The target is Peptidase M20 domain-containing protein C757.05c from Schizosaccharomyces pombe.

Target sequence: GPLNFGYLSWGQHSILEQDSVQLISHQSLLPAGDNLISLHKSLVEIESLGGNEVNVSDFLKSYLESKGLTVELQRVSSNPTVRDNVYAYLGSQRNTKVVLTSHIDTVNPFLPYYIEGDKIHGRGSCDAKSSVAAQIFAMLELMSEGKVQEGDLSLLFVVGEEIDGIGMKTVANKLNADWEVAIFGEPTENKLGVGHKGNFRFDVYAHGKACHSGYPQEGFSAIEFLLRQCVKLMDTDLPKSKLLGPSTINIGTIEGGAAANILAAEAKAEVFIRVAEDIETIRDIAEDLFDTEHSEIKVIQYSPPQYLDYDIPGMDTVVLAYATDIPYLSDRKMKIYLFGPGSIREAHGPNEYVTFSQLFEGLNGYKRMVMYNLR

Starting binder: DKVEIEVTYNGRTYEYYFETPEMAIRFIKFLLRRIAKRGAKEVTITVTSEDPEELERLAEEIKEALEKLGYKSVEITVEGNKVTITAKE

In silico complex, binder last:
């Protein structure tokens, strides 16, 4: 609950991970408005559902400027609302060796902030305001320790990741800042993402000729055709990746027909393939099965798998099943990491949370990753 | 018996991993038909397997598939647990 005992139980193991001169961040004599937990709270309490991010962008501008950083708001759109990316760095050098980046929008619906035991609940508490807060404090602590200077490190916070990717797309096209290393924040349970599978999503529309089911030779069943082709797809041996594991096939919906005594004139399936390797050949397979005289494909999503850097010694790794904004920067010659607090399993659900220990471990992880890459 | 396959054509290299040789050969035959349809002048396939008899069988099946697709120069090179098949028009 809100009592110190739950926090102390967590804090006895996690709060003391800091040096002996750095005491517990929240529960005693620390300033209420200037620690990792208070920043995270402020971010989560500001509603920033996709398309409505302006208040969190304005907050971040003011906060980061108050810490002595130069802050640029990059206008992404003005209609129907203002949407700004946030780019921050020391001094006047906009190009930095390392950039820490996360998105500031959240999925629907808004969920209020509250603490229960060791869990911090709220929409975006895990995905991705945990990473935003941890990245900011990683930079602030490294600055105060004298370990980063102008040109070393920047912060980049983008809108729209959960809906349209427009924030990072605008960065790729128009920000005109150069980095050697980008560290993306998403829930990875504080492990280095080695990569994520691609997405190939498509709809299949099958066409037949209705007739009485007692005289099937006078028609053509769209449902029967679609079912047979879907079974062939599911029985197809798809390639695997040593790093990312197998490609997977999900027939997410299937529908059609009018009545039991009538051959179906129309049928539809929605198919989602998580692609481990060779999205072009997988598409050819799908087209071979479904782009026929009896059906057609409509491609909804087509993104290849993404491979990442994971060369930091002593950090655990994980393969991720979800997609990120990383592909918008994948054509740049730089190292790209993926790392952040919490689990994606809770992130988009009705009970989203991150734990205190996950936040502090995330903070320490970002500091480690930055220092490794500044060597 | 797990099988690894590397395919290079048109300046692109792809790596594939299969739990069984049967899965591998079905997929690679499909892939080779598409590669040929795309007009590739040269294809290099490297097969890795810990079972020498399976490796030899896979190599012969791949060679036959390439010849049926119209590749006129199909060479097989064996090095340990790997076989490289190079096909040219």
């Amino acid at each position: 609950g809100p009592l110190n005992f739950g926090y102390l139980s967590w804090g006895q193991h996690s709060i003391l991970e800091q040096d002996s001169v750095q005491l517990i961040s929240h529960q005693s004599l620390l300033p209420a408005g200037d620690n990792l937990i208070s920043l995270h709270k402020s971010l989560v309490e500001i509603e920033s559902l996709g398309g409505n991010e302006v208040n969190v962008s304005d907050f971040l501008k003011s906060y980061l400027e108050s810490k002595g950083l130069t802050v640029e708001l990059q206008r992404v759109s003005s209609n129907p609302t203002v949407r700004d990316n946030v780019y921050a760095y020391l001094g006047s050098q906009r190009n930095t060796k390392v950039v820490l980046t996360s998105h500031i929008d959240t999925v629907n619906p808004f969920l209020p902030y509250y603490i229960e035991g060791d869990k911090i609940h709220g929409r975006g508490s895990c995905d991705a305001k945990s990473s935003v807060a941890a990245q900011i404090f990683a930079m602030l602590e490294l600055m105060s320790e004298g370990k980063v200077q102008e040109g070393d490190l920047s912060l980049l916070f983008v809108v729209g990741e959960e809906i349209d990717g427009i924030g990072m797309k605008t960065v790729a096209n128009k920000l005109n800042a150069d980095w050697e290393v980008a560290i993306f924040g998403e829930p990875t349970e504080n492990k280095l993402g080695v990569g994520h599978k691609g997405n190939f999503r498509f709809d299949v529309y099958a066409h037949g000729k209705a007739c009485h089911s007692g005289y099937p030779q006078e028609g053509f069943s769209a449902i029967e055709f679609l079912l047979r082709q879907c079974v062939k797809l599911m029985d197809t041996d798809l390639p695997k990746s040593k790093l990312l594991g197998p490609s997977t096939i999900n027939i997410g919906t299937i529908e059609g027909g009018a009545a039991a005594n009538i051959l179906a004139a129309e049928a539809k399936a929605e198919v989602f393939i998580r692609v481990a390797e060779d999205i072009e050949t997988i598409r050819d397979i799908a087209e071979d099965l479904f782009d026929t005289e009896h059906s057609e494909i409509k491609v909804i999503q087509y993104s290849p798998p993404q491979y990442l850097d994971y060369d930091i010694p002593g950090m655990d790794t994980v393969v991720l099943a979800y997609a990120t904004d990383i592909p918008y920067l994948s054509d740049r010659k730089m190292k790209i990491y993926l790392f952040g607090p919490g689990s994606i399993r809770e992130a988009h659900g009705p009970n989203e949370y991150v734990t205190f220990s996950q936040l502090f471990e995330g903070l320490n992880g970002y500091k480690r990753m930055v220092m490794y890459n500044l060597r | 018996d797990k099988v690894e396959i590397e395919v290079t054509y048109n300046g692109r290299t792809y790596e594939y991993y299969f739990e069984t040789p049967e899965m591998a050969i079905r997929f690679i035959k499909f892939l080779l038909r598409r590669i040929a349809k795309r007009g590739a002048k040269e294809v290099t396939i490297t097969v890795t397997s810990e079972d020498p008899e399976e490796l030899e069988r896979l190599a012969e099946e791949i060679k036959e598939a390439l010849e049926k697709l119209g590749y006129k120069s199909v060479e097989i090179t064996v090095e340990g647990n790997k076989v490289t098949i190079t096909a040219k028009e």

All structures and binding effects described here are computed predictions, not experimental measurements.

## Variant 1: R12Y, M23K, F30M

The binder's Arg12 is on strand 2, and Met23 and Phe30 are on helix 1. None has assignable contacts, because the starting design cannot be placed reliably on the target. If the binder takes on R12Y, M23K and F30M, its engagement is expected to stay just as poor. Placement is still uncertain, and the start remains the running best.

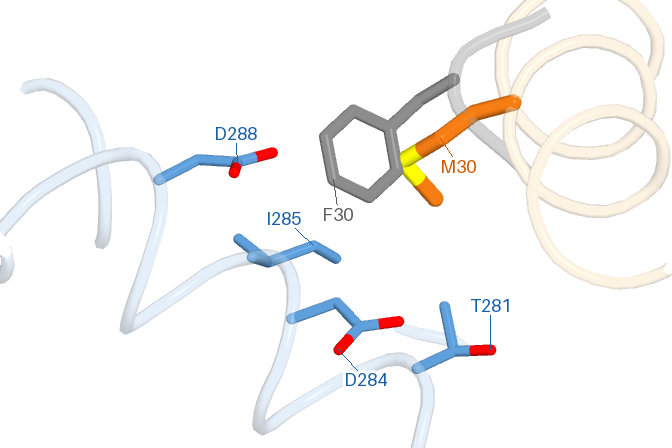
F30M near target Thr281, Asp284, Ile285 and Asp288, with the old side chain gray, the new one orange and target residues blue. Here and below, any dashes link polar atoms that lie close in one sampled model; the text goes by what most predictions agree on, which may be fewer bonds.

## Variant 2: Y17E, M23K, F30M

The same helix mutations now accompany a glutamate in place of Tyr17 on strand 2. Where these three are made, predicted affinity is as weak as before. No dependable binding mode emerges, and the set is dropped.

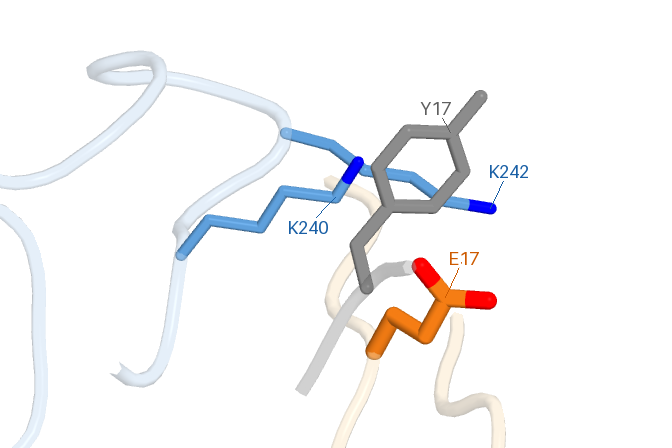
Y17E with target Lys240 and Lys242.

## Variant 3: M23H, F30M

F30M is paired here with histidine at binder position 23. Following these mutations, modelled binding is enhanced, and this becomes the running best. The pose is still unsettled, so contacts cannot explain the gain, and neither mutation can be credited alone.

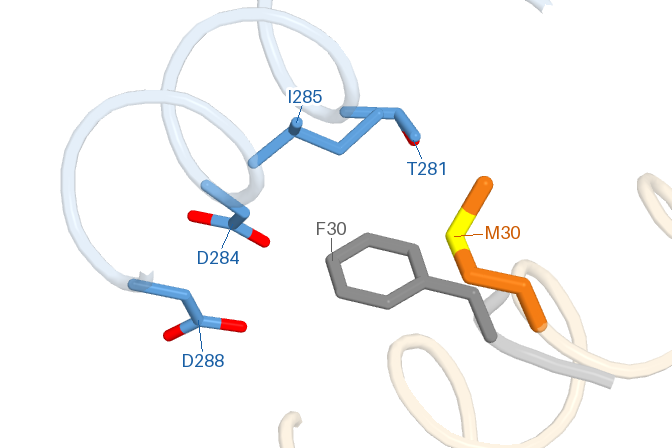
F30M with target Thr281, Asp284, Ile285 and Asp288.

## Variant 4: F18W, H23S

The binder's Phe18, on strand 2, gets a larger ring, and His23 shrinks to serine. If the binder takes on both, its engagement is predicted to be impaired. There are no trustworthy contacts before or after to show why.

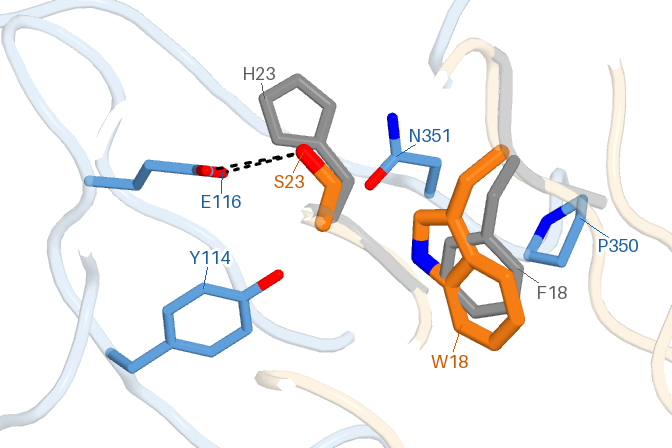
F18W and H23S with target Tyr114, Glu116, Pro350 and Asn351, the old binder overlaid on the new pose.

## Variant 5: H23K, I35L

His23 and Ile35 both lie on the binder's helix 1, with no established partners. Where H23K and I35L are made, computed affinity is roughly preserved, and the running best stands. The new Lys23 only grazes target Asp237, while Leu35 makes no lasting contact, which may be why little changes.

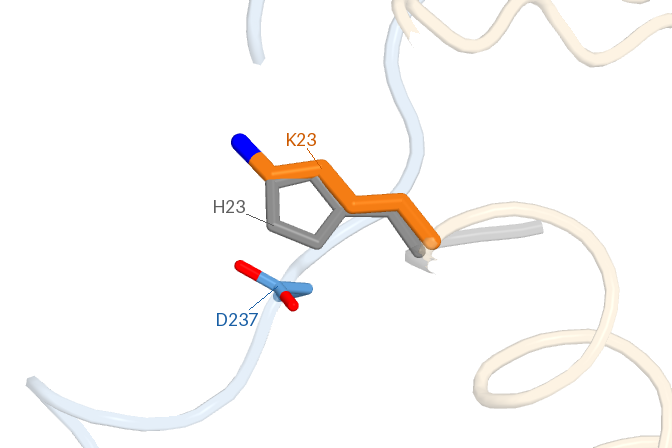
H23K with target Asp237.

## Variant 6: H23K, M30F

Lysine again replaces the binder's His23, and Met30 reverts to phenylalanine. Following these mutations, predicted binding is reduced. Neither design docks reliably, so the structural cause is unclear.

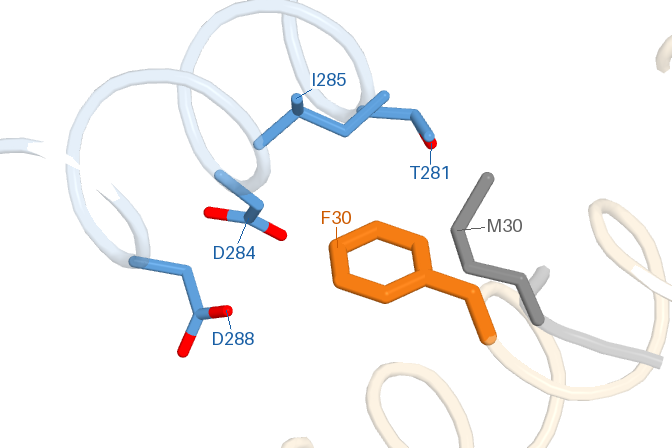
M30F with target Thr281, Asp284, Ile285 and Asp288.

## Variant 7: H23K, M30Y

The same two helix positions now receive lysine and tyrosine. If the binder takes on H23K and M30Y, its engagement is expected to be slightly enhanced, and both are carried forward.

The binder now has a defined pose. Its Lys23 rests against Asp237 in a target loop. Its Tyr30 lies on Thr281 and Ile285 of a target helix, hydrogen bonding to Asp288 and to the Ile285 backbone. Variant 6 differs only in lacking the tyrosine hydroxyl, which suggests that these hydrogen bonds help seat the ring.

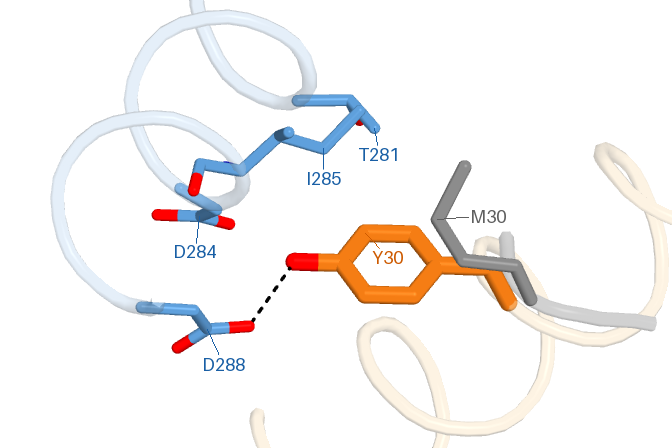
M30Y with target Thr281, Asp284, Ile285 and Asp288.

## Variant 8: K23W, Y30M

This variant replaces both the lysine beside target Asp237 and the tyrosine bonded to target Ile285 and Asp288. Where K23W and Y30M are made, predicted affinity falls sharply. The defined pose disappears. Losing the hydroxyl and swapping a positive charge for a bulky ring next to an aspartate could both contribute.

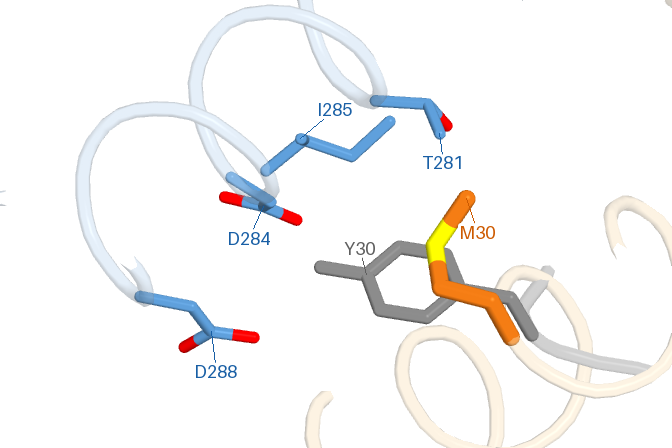
Y30M with target Thr281, Asp284, Ile285 and Asp288.

## Variant 9: F27M, Y30M

The binder's Phe27, one helical turn from Tyr30, touches target Pro239 and Thr281, spanning loop and helix. Following the change of both aromatics to methionine, modelled binding is reduced. Placement becomes uncertain, perhaps because flexible chains brace this surface less well than rings, though the two effects cannot be separated.

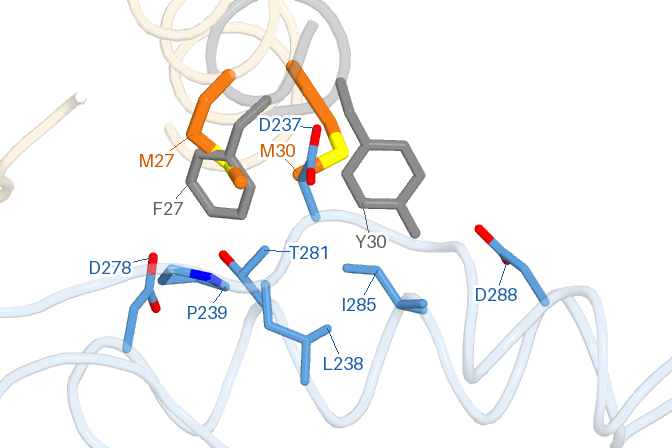
F27M and Y30M with target residues including Pro239, Thr281, Ile285 and Asp288.

## Variant 10: Y30I

Only the binder's Tyr30 changes, the residue contacting target Thr281, Ile285 and Asp288. If the binder takes on Y30I, its engagement is predicted to be impaired. It no longer settles in a clear position. Isoleucine's side chain cannot hydrogen bond, which supports the idea that the running best relies on tyrosine's polar tip.

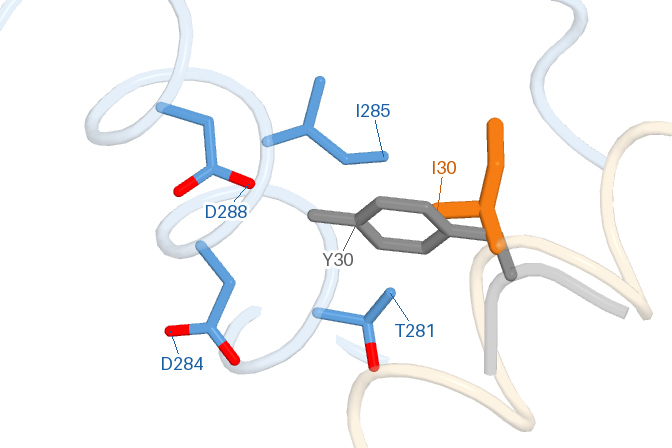
Y30I with target Thr281, Asp284, Ile285 and Asp288.

## Variant 11: Y14H, Y16R, Y17D

Three tyrosines on the binder's strand 2 are replaced. Tyr14 leans on target Asp278, and Tyr16 hydrogen bonds to that aspartate while also touching target Pro239 and Glu277. Tyr17 lies along target Lys240, Ser241 and Lys242, pairing backbone to backbone with Lys240.

Where all three mutations are made, computed affinity drops steeply. No reliable pose survives. The aromatic strand probably forms an important part of the interface, but no single tyrosine can be singled out.

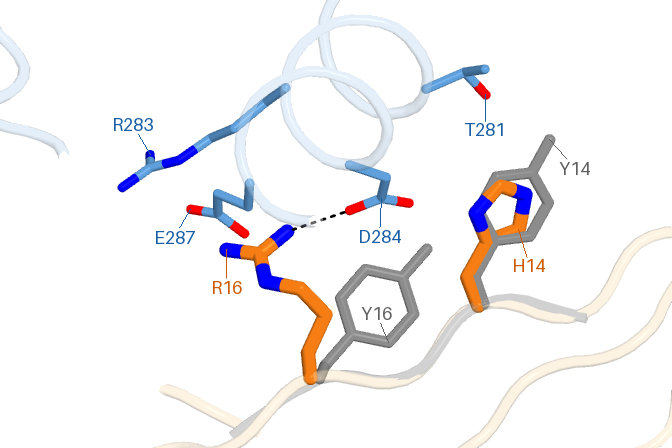
Y16R and Y14H with target Thr281, Arg283, Asp284 and Glu287, the old binder overlaid on the new pose.

## Variant 12: Y30L, L31I, I35F

On the binder's helix 1, Tyr30 bonds to the target helix, Leu31 touches target Thr281, and Ile35 has no consistent partner. Following Y30L, L31I and I35F, predicted binding is reduced. The pose becomes unreliable, as in variant 10, so the missing tyrosine may be explanation enough, although the other mutations could contribute.

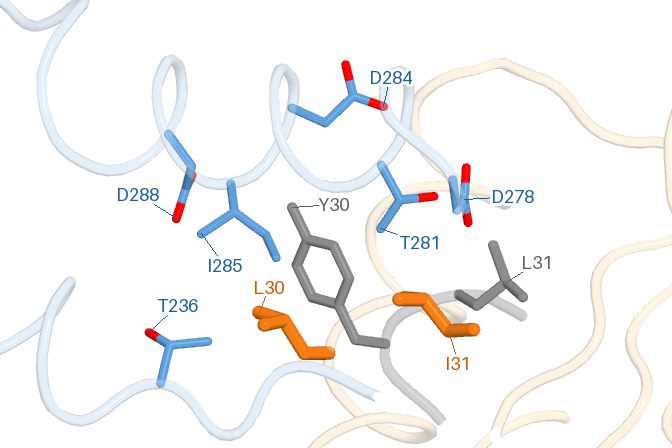
Y30L and L31I with target residues including Thr281, Asp284, Ile285 and Asp288.

## Variant 13: K2E, E22R, R26W, Y30I

The binder's Lys2, in a loop, and Glu22, on helix 1, have no stable target contacts. Further along that helix, Arg26 forms a salt bridge with target Asp237, and Tyr30 bonds to target Ile285 and Asp288. If the binder takes on all four mutations, its engagement is expected to be greatly enhanced. This is the new running best.

The pose shifts. Trp26 lies against target Thr236, Ile285 and Leu289, and Ile30 against target Thr281, Asp284 and Ile285. Glu2 forms a salt bridge with target Lys240, while Arg22 finds no regular partner. The binder's Phe18 now reaches target Leu238, and its Glu19 and Thr20 gain backbone hydrogen bonds to target Asp237. In exchange, Tyr14 leaves target Asp278, Glu15 loses a backbone hydrogen bond to target Glu277, and Glu19 stops packing against target Lys240.

Y30I alone is unfavorable, so context matters. Plausibly the large ring at 26 covers the target's hydrophobic patch and takes over anchoring from Tyr30, but the gain belongs to the set as a whole.

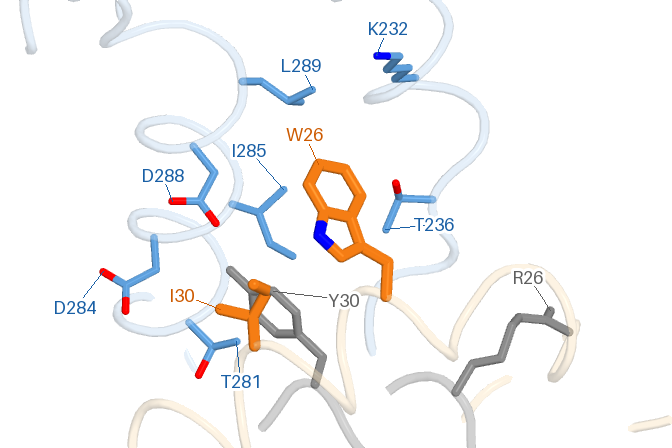
Y30I and R26W with target residues including Thr236, Thr281, Asp284, Ile285 and Leu289.

## Variant 14: R12E

This mutation reverses the charge of the binder's Arg12, a strand 2 residue with no persistent target contact. Where R12E is made, predicted affinity is essentially preserved, and the mutation is not kept. Glu12 also stays off the target, which likely explains the tolerance. Elsewhere, binder Glu19 regains target Lys240, and binder Arg34 trades packing against target Asp284 for a salt bridge to Asp278 and a hydrogen bond to Thr281.

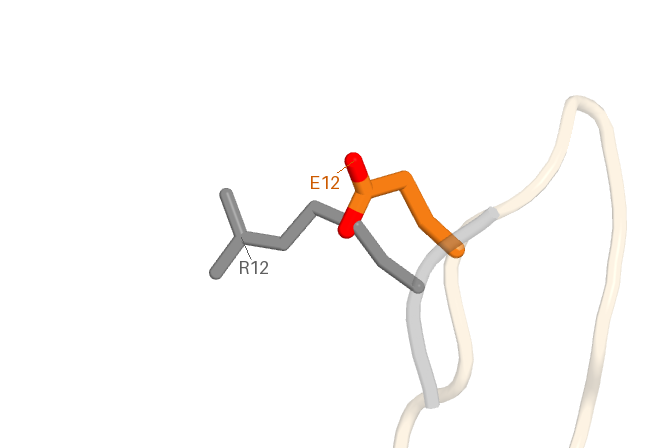
R12E, with no target residue near enough to draw.

## Variant 15: E2D, T20K, I30M

The binder's Glu2 pairs with target Lys240, its loop residue Thr20 holds target Asp237, and its Ile30 sits on target Thr281, Asp284 and Ile285. Following E2D, T20K and I30M, modelled binding is greatly reduced. The binder can no longer be placed with confidence. A shorter acid may miss the lysine, the loop may be disturbed, or methionine may fit less snugly, and this variant cannot distinguish among them.

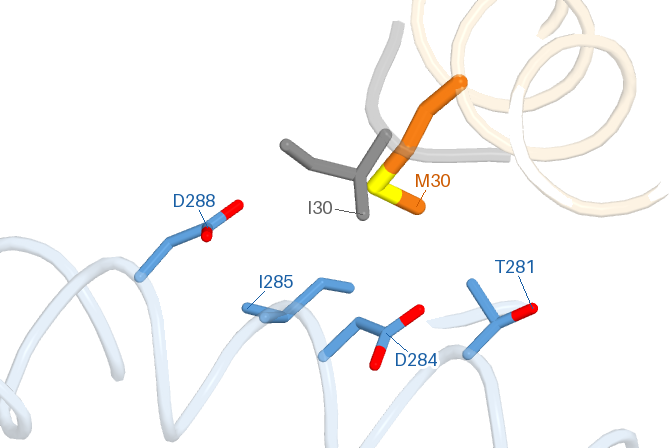
I30M with target Thr281, Asp284, Ile285 and Asp288.

## Variant 16: E15W

Glu15, on the binder's strand 2, only brushes target Glu277. If the binder takes on E15W, its engagement is predicted to be impaired. Trp15 makes the same marginal contact, and binder Phe27 adds one with target Ile282, so the contacts do not account for the loss.

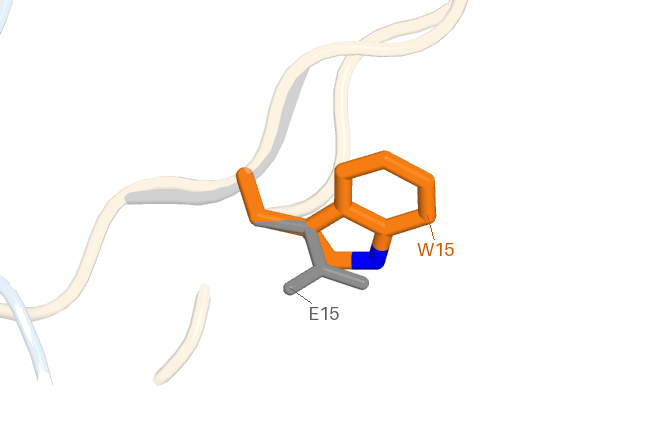
E15W, with no target residue near enough to draw.

## Variant 17: W26Y

The binder's Trp26 covers target Thr236, Ile285 and Leu289. Where W26Y is made, predicted affinity climbs, and the mutation is kept.

Tyr26 retains that packing and adds a hydrogen bond to target Asp288, which binder Ile30 now touches too. Binder Arg34 rearranges as it does in variant 14, where no benefit follows, so the new hydroxyl is the likelier cause. It engages the same aspartate that Tyr30 reaches in variant 7.

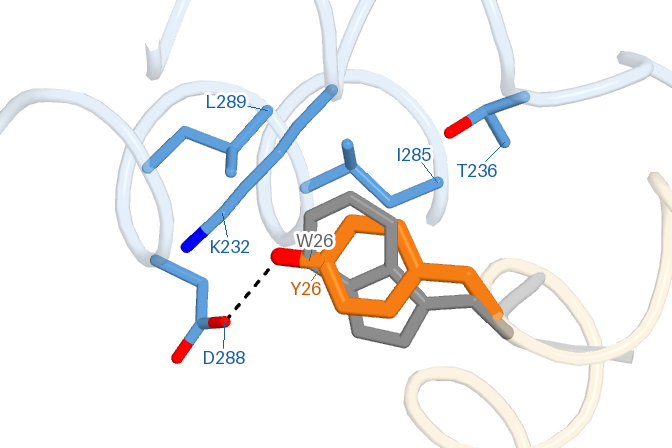
W26Y with target Lys232, Thr236, Ile285, Asp288 and Leu289.

## What the predictions favor

The overall best is variant 17, which carries K2E, E22R, M23K, R26Y and F30I and is predicted to bind far better than the start, with a confidently modelled interface.

Final binder: DEVEIEVTYNGRTYEYYFETPRKAIYFIKILLRRIAKRGAKEVTITVTSEDPEELERLAEEIKEALEKLGYKSVEITVEGNKVTITAKE

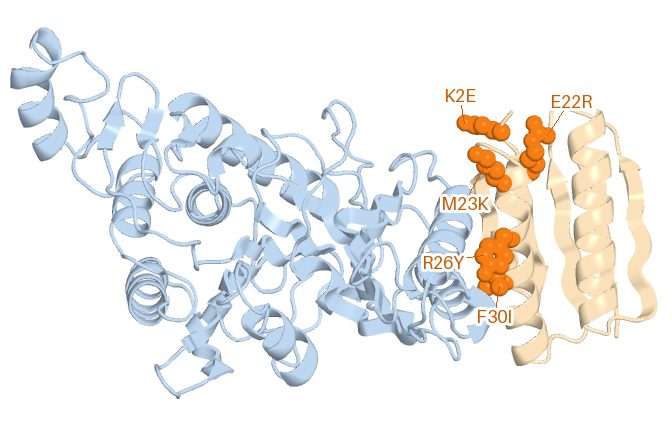
The whole final complex, with the target pale blue, the binder pale orange and side chains that differ from the start as orange spheres.

Against the target helix, the predictions favor a hydrophobic face edged with positive charge. Binder position 26 does best with tyrosine, which covers target Ile285 and Leu289 while bonding to Asp288. Beside it, an aromatic at 27 spans target Pro239 and Thr281, and isoleucine suits 30 in the shifted pose. The binder's Arg33, Arg34 and Arg38, never mutated here, form salt bridges across target Asp278, Glu280, Asp284 and Asp288.

Along the target loop from Asp237 to Lys242, the favored design keeps aromatics at binder positions 16 to 18 and backbone hydrogen bonds from 17, 19, 20 and 23. Its Lys23 lies by target Asp235 and Asp237, and its glutamates at 2 and 19 pair with target Lys240.

The predictions disfavor stripping the binder's strand tyrosines, removing the ring at 30 without one at 26, and placing tryptophan at the peripheral position 15. K23W, F27M, E2D and T20K also warrant caution, although each is seen only in combination with other mutations.